# Antibody side chains at an arginine-bearing loop of a KilA-N domain

An arginine on a glycine-rich loop was the most distinctive residue of the site studied here, on a KilA-N domain-containing protein from Enterobacteriaceae. The binder was an antibody Fv, with heavy (HC) and light (LC) chains each numbered sequentially. All structures and binding effects were computational predictions, not measurements.

Target sequence: MNNLMVIDGIEVRRDAYGRYSLNDLHRAAGSLDKHKPAFWLRNEQTERLISELQICNSVNIEPVNVIRGGNNQGTYVCKELVYAYAMWIPELLKLLDTVH

Starting Fv: VH: QVQLVQSGAEVKKPGASVKVSCKASGYDSDDVDIHWVRQAPGQRLEWMGWIILNIPVTRYSQKFQDRVTITRDTSTTTAYMELSSLRSEDTAVYYCALQEFDEDGSFIDIWGQGTMVTVSS VL: DIVMTQSPDSLAVSLGERATINCKSSQSLLDTNNQKNYLAWYQQKPGQPPNLLIYWASTRASGVPDRFSGSGSGTDFTLTISSLQAEDVAVYYCHQYWNDLVTFGGGTKVEIK

Folding the sequences together gives this model.
Amino acid sequence: MNNLMVIDGIEVRRDAYGRYSLNDLHRAAGSLDKHKPAFWLRNEQTERLISELQICNSVNIEPVNVIRGGNNQGTYVCKELVYAYAMWIPELLKLLDTVH
Amino acid sequence: QVQLVQSGAEVKKPGASVKVSCKASGYDSDDVDIHWVRQAPGQRLEWMGWIILNIPVTRYSQKFQDRVTITRDTSTTTAYMELSSLRSEDTAVYYCALQEFDEDGSFIDIWGQGTMVTVSS
Amino acid sequence: DIVMTQSPDSLAVSLGERATINCKSSQSLLDTNNQKNYLAWYQQKPGQPPNLLIYWASTRASGVPDRFSGSGSGTDFTLTISSLQAEDVAVYYCHQYWNDLVTFGGGTKVEIK
Repeated sequence: MNNLMVIDGIEVRRDAYGRYSLNDLHRAAGSLDKHKPAFWLRNEQTERLISELQICNSVNIEPVNVIRGGNNQGTYVCKELVYAYAMWIPELLKLLDTVH
Repeated sequence: QVQLVQSGAEVKKPGASVKVSCKASGYDSDDVDIHWVRQAPGQRLEWMGWIILNIPVTRYSQKFQDRVTITRDTSTTTAYMELSSLRSEDTAVYYCALQEFDEDGSFIDIWGQGTMVTVSS
Repeated sequence: DIVMTQSPDSLAVSLGERATINCKSSQSLLDTNNQKNYLAWYQQKPGQPPNLLIYWASTRASGVPDRFSGSGSGTDFTLTISSLQAEDVAVYYCHQYWNDLVTFGGGTKVEIK
């Protein structure tokens, strides 16, 4: 069951396994170039976190999925990575804290 | 100027493995894939898989998934394709190709020069 | 996988005449939101990697002569060379990039008659 997530009027899409669109989160955070998902994903710290989640994932669902075509193309991440991305963008973290 | 430079030709015996490199340079996009495509002499193009350069996500053709491993080194912007348990029918030119992603979608434009792999007794 | 079927396998055309190559996909390549067909055409000469001719089914890549045109939508696509030149002798491939598992057509060899 996938619950709808809406942040600042923007629906955050989910893939078939319930991972969240980083691209929609970026839009919700104001679409600043310095906050592009691609820049965050290149960080050494982010790469290590992804690797740790892959090793420790008890349900064997990959923490990152990429859709390369069609209407829903983009990068989709597990909830742990949503919070990690939000910690990189203080404005987004505030918005997530107010959504319940 | 976008360039893909591949490692040199290889001669292998059946049962061995080969690892081909592809160094990418000159692209502007923050989000790029390297594809591996092979072509046996006189035959069609066969897609083998892709890897994203900056995150560890790969996809493999069903035909090759049991024998191919695609990796990358982000510090050198280099992708690698390793094909194991080589057979004579694996004799082919192996190409890498770059796909840049932007808001308008993307297509494969730039190809490496090709790497000839010959598998013979 | 999306299967790409090209026809004919080979084609002989007199200099200056029209060459027509067809490509059919097993699934629609049309994105109904942006109205783009995720279909490309490549030219490959012996000993060379493929060269991009057409993307989005009908858009010519930079530097490609006007005699090359692409058409079609959905599952049926055509590459047309309006007036064949000697340098157009090559193998031509269609290619889909609609989904994660990209595929190529079987190729069409174009020769001078």

That arginine, R68, formed salt bridges with HC D31 and D33 and lay against HC W50, I52 and F101 and LC D100. Nearby, the antibody met a target strand (V64 to I67) and a helix carrying F39, L41 and R42. Residues without a chain label belong to the target, whereas all substitutions were in the antibody. Each variant was built on, and compared with, the best design so far, termed the template.

## The helix and the adjoining strand

The first variant combined HC I55V, in CDR-H2, with LC Y38E, in CDR-L1. The isoleucine had rested on L41, and the tyrosine had grazed Q73. The pair outperformed the starting design in silico and became the template. HC V55 touched both L41 and V64, while LC E38 made no steady contact; HC P56 also reached I50, and LC D31 hydrogen-bonded to Q73. The shorter valine may have let its loop settle closer, although neither substitution was isolated.

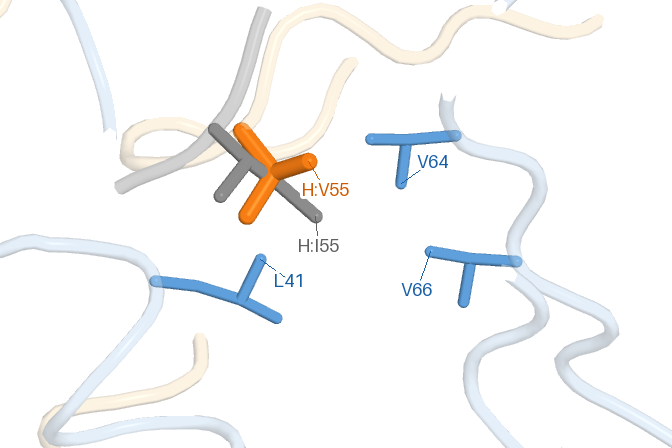
HC I55V beside L41, V64 and V66, with the old side chain gray, the new one orange and target residues blue. The close-ups each come from a single predicted structure, whose polar contacts are dashed; the description keeps to bonds found in a majority of the models.

HC D30R, in CDR-H1, was then paired with HC V55F. The aspartate had lain against F39 and formed a salt bridge with R42, and the valine had contacted L41 and V64. This variant was computed to be strongly unfavorable. No reliable binding arrangement emerged, plausibly because arginine repelled R42, phenylalanine crowded the hydrophobic patch, or both.

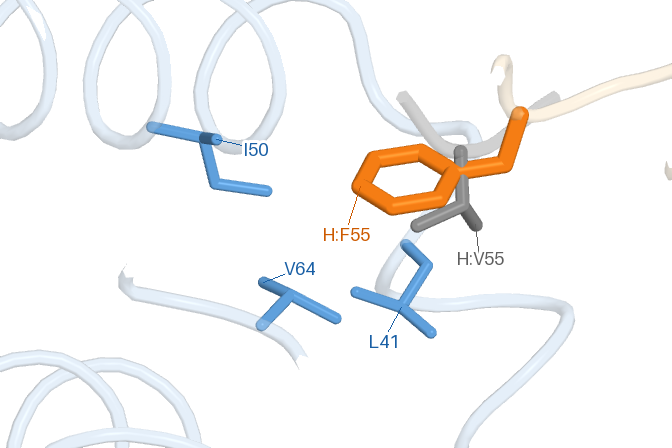
HC V55F with target L41, I50 and V64.

## R68, its loop and the flanking surface

HC F101R replaced a CDR-H3 ring that rested on R68, and LC N99H altered a CDR-L3 residue that brushed G69 and G70. Together they underperformed in silico. HC R101 still touched R68 but brought like charges together, a likely penalty, while LC H99 found no lasting contact.

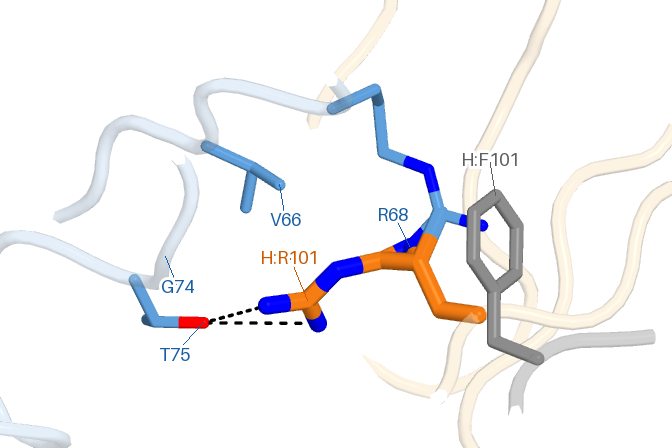
HC F101R near target V66, R68, G74 and T75.

The next variant carried HC P56Y and HC F101Y, at residues that had contacted I50 and R68, respectively. It was computed to be unfavorable. HC Y101 kept the R68 contact and added a hydrogen bond to Q73, but HC Y56 only skimmed Q54. Losing the proline's fit against I50 may have outweighed the new bond.

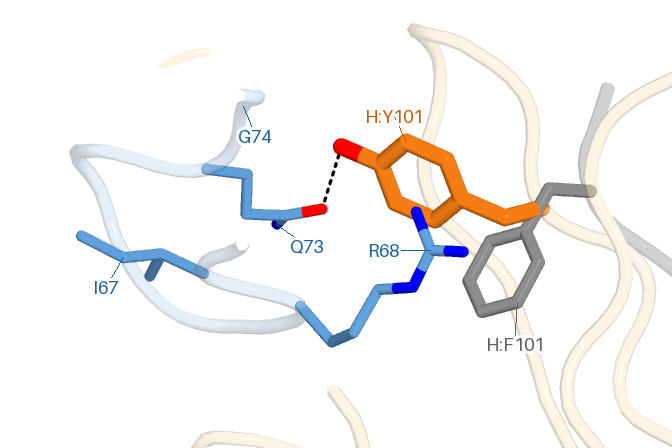
HC F101Y with target I67, R68, Q73 and G74.

HC V55N changed the residue lying on L41 and V64, while LC N33V changed one at the fringe of G70 and N71. In silico, the template outperformed this combination. LC V33 settled against N71, but HC N55 scarcely reached L41, suggesting that a polar amide was a poor partner for the hydrophobic patch.

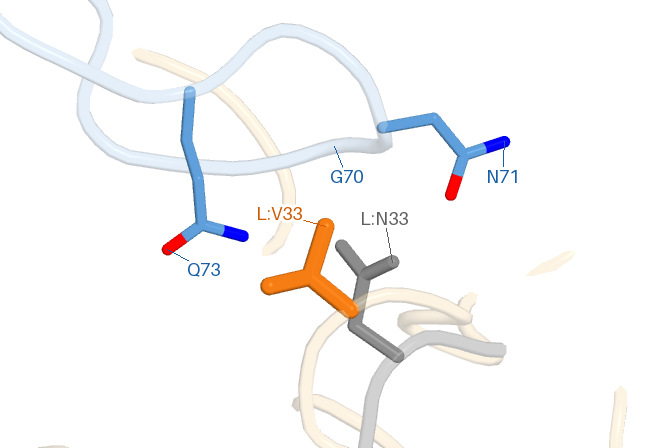
LC N33V beside target G70, N71 and Q73.

HC P56A and LC N33D followed, replacing the proline on I50 and the same peripheral asparagine. The computed effect was highly unfavorable, and the antibody could not be placed with confidence. Alanine may have loosened CDR-H2, but no contacts were available to apportion the loss.

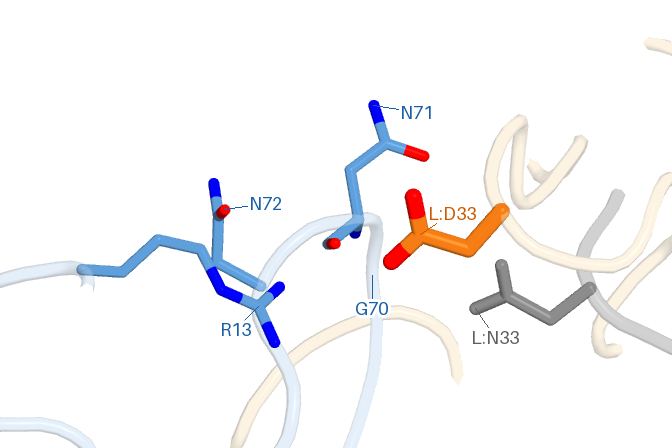
LC N33D with target R13, G70, N71 and N72.

HC D33V and HC F101Y both altered partners of R68, the former a salt-bridging aspartate and the latter the adjacent ring. The variant underperformed severely in silico, yielding no dependable complex. Because HC Y101 had earlier been compatible with a defined interface, removal of the carboxylate was the likelier cause.

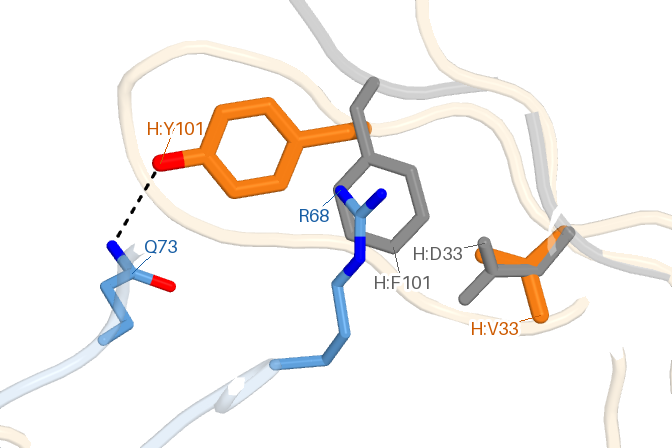
HC F101Y and HC D33V around target R68 and Q73.

## CDR-H2 along the strand

HC V55A was combined with HC R59P. The valine had touched L41 and V64, and the arginine had hydrogen-bonded to N65 and the V66 backbone. This pair proved strongly unfavorable in the calculations, leaving the binding geometry uncertain. Alanine offered less hydrophobic surface and proline could not donate hydrogen bonds, so either might have been responsible.

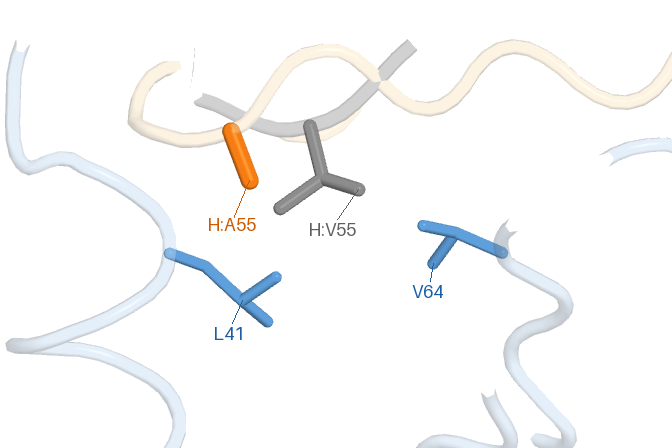
HC V55A next to target L41 and V64.

HC V57I, made alone, added a single carbon to a side chain lying across V64 and V66. It underperformed the template in silico. The isoleucine retained only V66, and HC P56 lost contact with I50, as if the extra bulk had lifted the loop away.

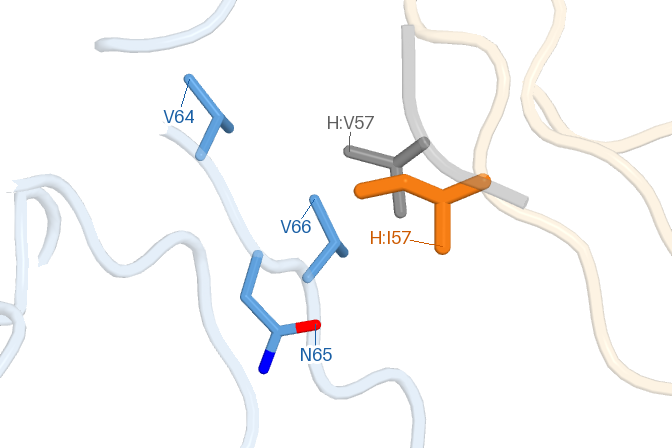
HC V57I over target V64, N65 and V66.

HC V55S again addressed the contact with L41 and V64, this time alongside LC N99T at the margin of G69 and G70. The result was computed to be very unfavorable, with no trustworthy placement of the Fv. A small hydroxyl side chain probably covered the patch poorly, although the threonine could also have contributed.

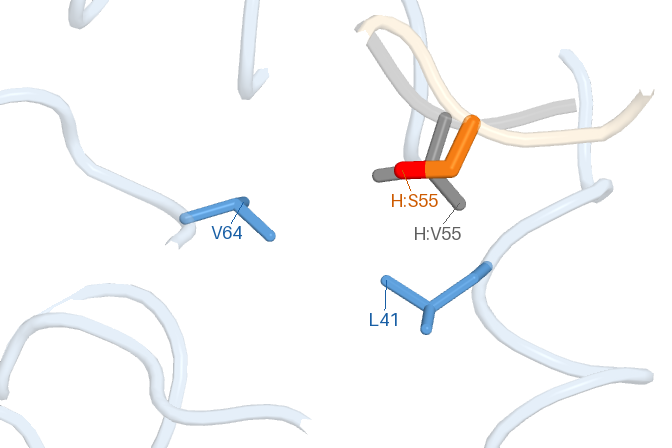
HC V55S with target L41 and V64.

## The neighborhood of R42

In CDR-H1, HC D30Q replaced the aspartate that engaged F39 and R42, and HC V32Q replaced a valine in slight contact with R68. The calculations rated this variant unfavorable. HC Q30 merely grazed R42, HC Q32 made no persistent contact, and the HC S29 backbone gained a hydrogen bond to R42. That neutral bond apparently did not compensate for the salt bridge.

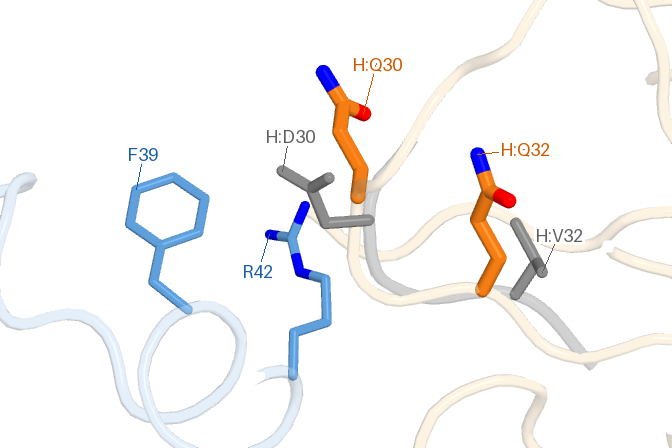
HC D30Q and HC V32Q near target F39 and R42.

The single substitution HC N54Y changed a CDR-H2 residue that lay against R42. It outperformed the template in silico and was carried forward. Tyrosine kept the R42 contact, and HC V57 additionally reached N65. An aromatic ring presumably offered the flat, charged end of the arginine a broader surface than asparagine had.

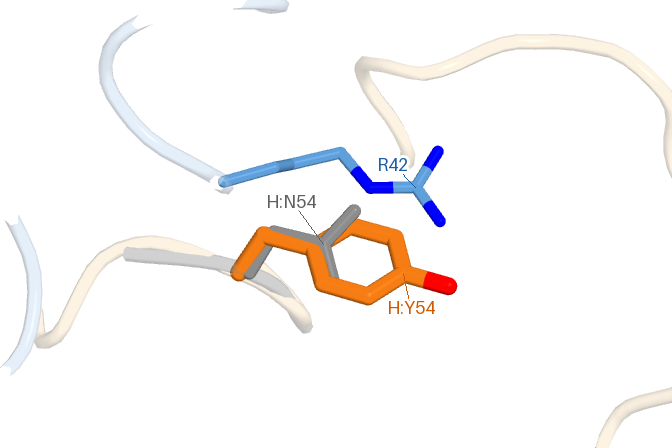
HC N54Y against target R42.

## The glycine-rich loop and CDR-H2

LC D31N was introduced with LC D100S. The first aspartate had by then only brushed Q73, whereas the second had touched I67 and R68 and hydrogen-bonded to the R68 and G69 backbone. Computed to be favorable, the pair formed the new template. LC N31 bonded to the G70 backbone, and LC S100 to that of R68, partly through its own main chain. LC T32 and N33 gained hydrogen bonds with N71, as did the HC D104 backbone with Q73, while HC V57 left N65 and LC W98 lost a backbone bond to G70. Neutral polar groups may have suited the exposed loop backbone better than carboxylates, but the individual contributions were unresolved.

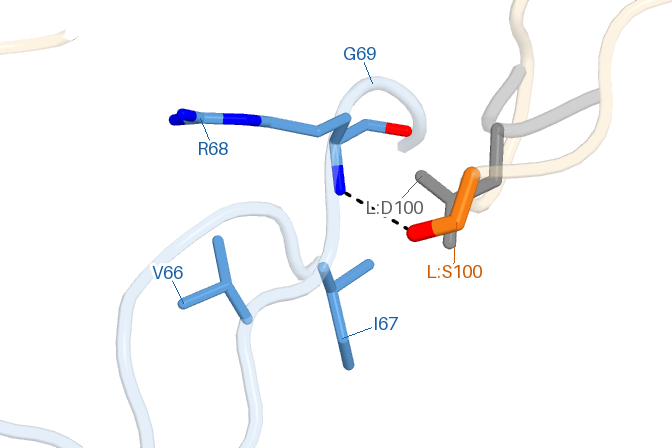
LC D100S along target V66, I67, R68 and G69.

HC Y54P exchanged the aromatic ring on R42 for proline. In silico, it underperformed by a wide margin. Proline still touched R42 and HC V55 reached I50, but HC D30 lost F39 and its salt bridge to R42, and HC D31 lost its salt bridge to R68. The constrained backbone probably shifted the neighboring loops.

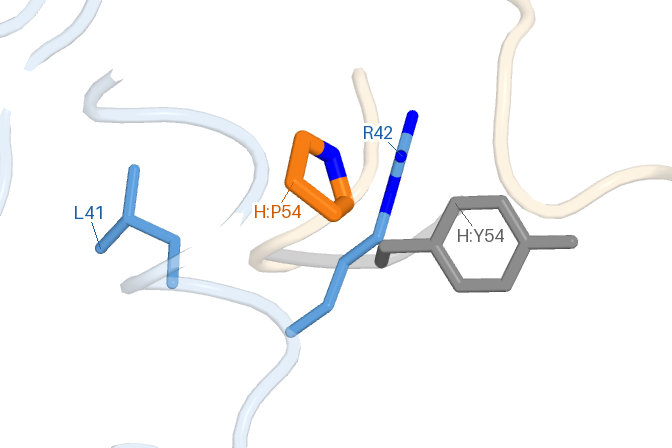
HC Y54P beside target L41 and R42.

HC P56L altered a proline that now only skirted I50 and Q54. The substitution was computed to be highly unfavorable. Leucine grazed Q54 and LC S100 gained a bond to the V66 backbone, but HC D104 lost Q73 and LC Y97 lost its contact with R68. Such distant changes suggested that proline mattered chiefly by shaping CDR-H2.

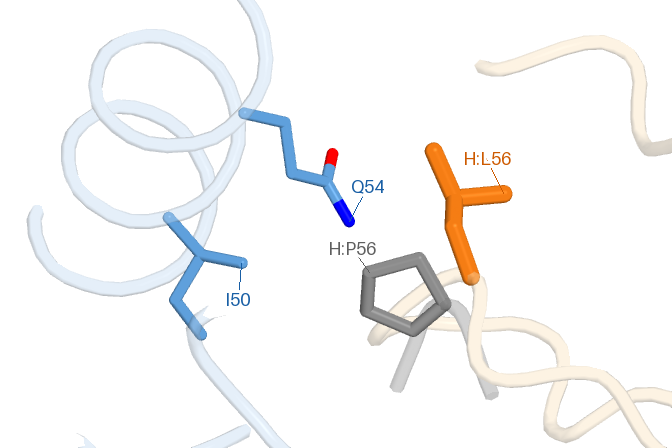
HC P56L with target I50 and Q54.

HC V55I and LC S100D restored the starting residues where valine touched L41 and serine bonded to the R68 backbone. This double reversion underperformed in silico. Both residues kept their partners, but the main-chain bond from LC position 100 disappeared, as did contacts of HC D30 (packing on R42), HC D104 (Q73) and LC E38 (G69). LC W98 regained its G70 bond. The smaller residues seemed, jointly, to permit a closer fit.

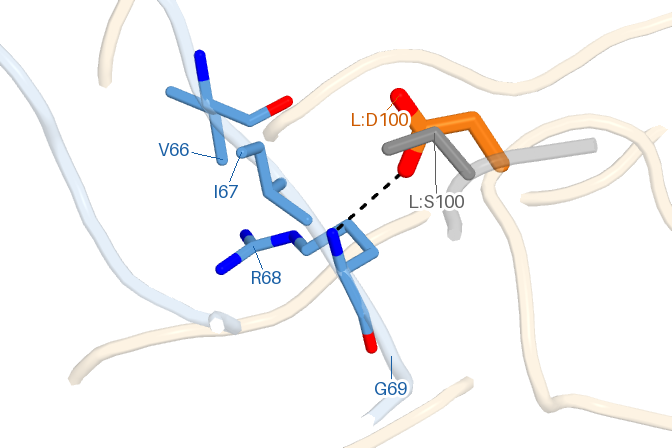
LC S100D along target V66, I67, R68 and G69.

HC Y54E and HC D104L replaced the tyrosine on R42 and a CDR-H3 residue whose backbone bonded to Q73. Their computed effect was unfavorable. Glutamate only skimmed R42 and E47, leucine made no steady contact, and LC Y97 left R68, although LC S100 bonded to the V66 backbone. The acidic E47 may have offset any attraction to R42.

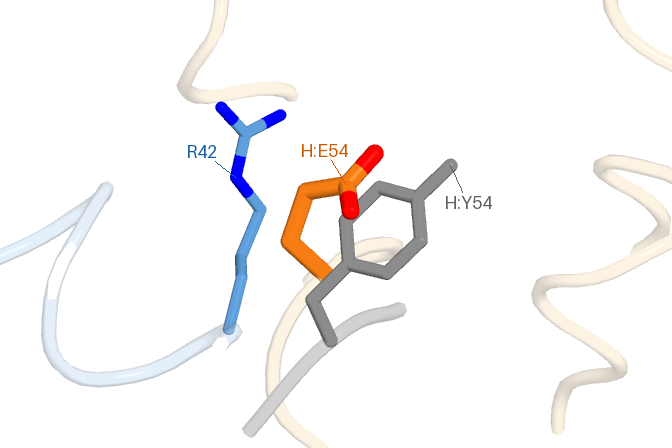
HC Y54E near target R42.

## Preferences of the site

The best design carried HC N54Y and I55V with LC D31N, Y38E and D100S. It far outperformed the starting antibody in silico, and its interface was modelled with confidence.

Final Fv: VH: QVQLVQSGAEVKKPGASVKVSCKASGYDSDDVDIHWVRQAPGQRLEWMGWIILYVPVTRYSQKFQDRVTITRDTSTTTAYMELSSLRSEDTAVYYCALQEFDEDGSFIDIWGQGTMVTVSS VL: DIVMTQSPDSLAVSLGERATINCKSSQSLLNTNNQKNELAWYQQKPGQPPNLLIYWASTRASGVPDRFSGSGSGTDFTLTISSLQAEDVAVYYCHQYWNSLVTFGGGTKVEIK

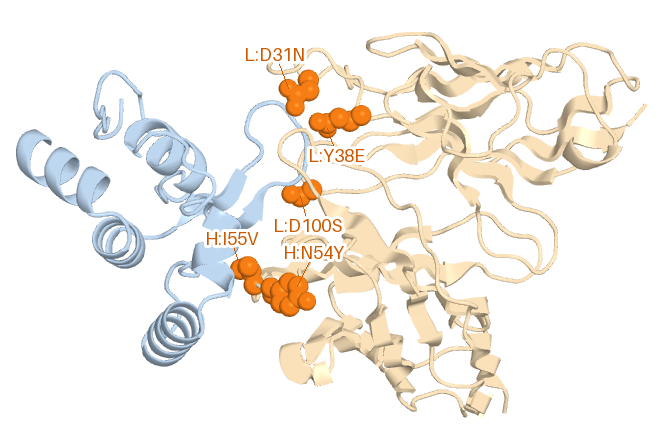
The final complex, with the target pale blue, the antibody pale orange and side chains differing from the start as orange spheres.

The predictions favored surrounding both target arginines with acidic and aromatic residues: HC D31, D33, W50 and F101 for R68, and HC D30 and Y54 for R42. They preferred compact valines at HC 55 and 57 against L41, V64 and V66, proline at HC 56, and retention of HC R59 beside N65. Along the loop from R68 to N71, they favored neutral hydrogen-bonding residues such as LC N31 and S100.

Since most substitutions came in pairs, the clearest warnings were those tested alone: proline at HC 54, leucine at HC 56 and isoleucine at HC 57. More tentatively, the predictions argued against positive charge near either arginine, removal of their acidic partners, and polar, very small or bulky side chains at HC 55.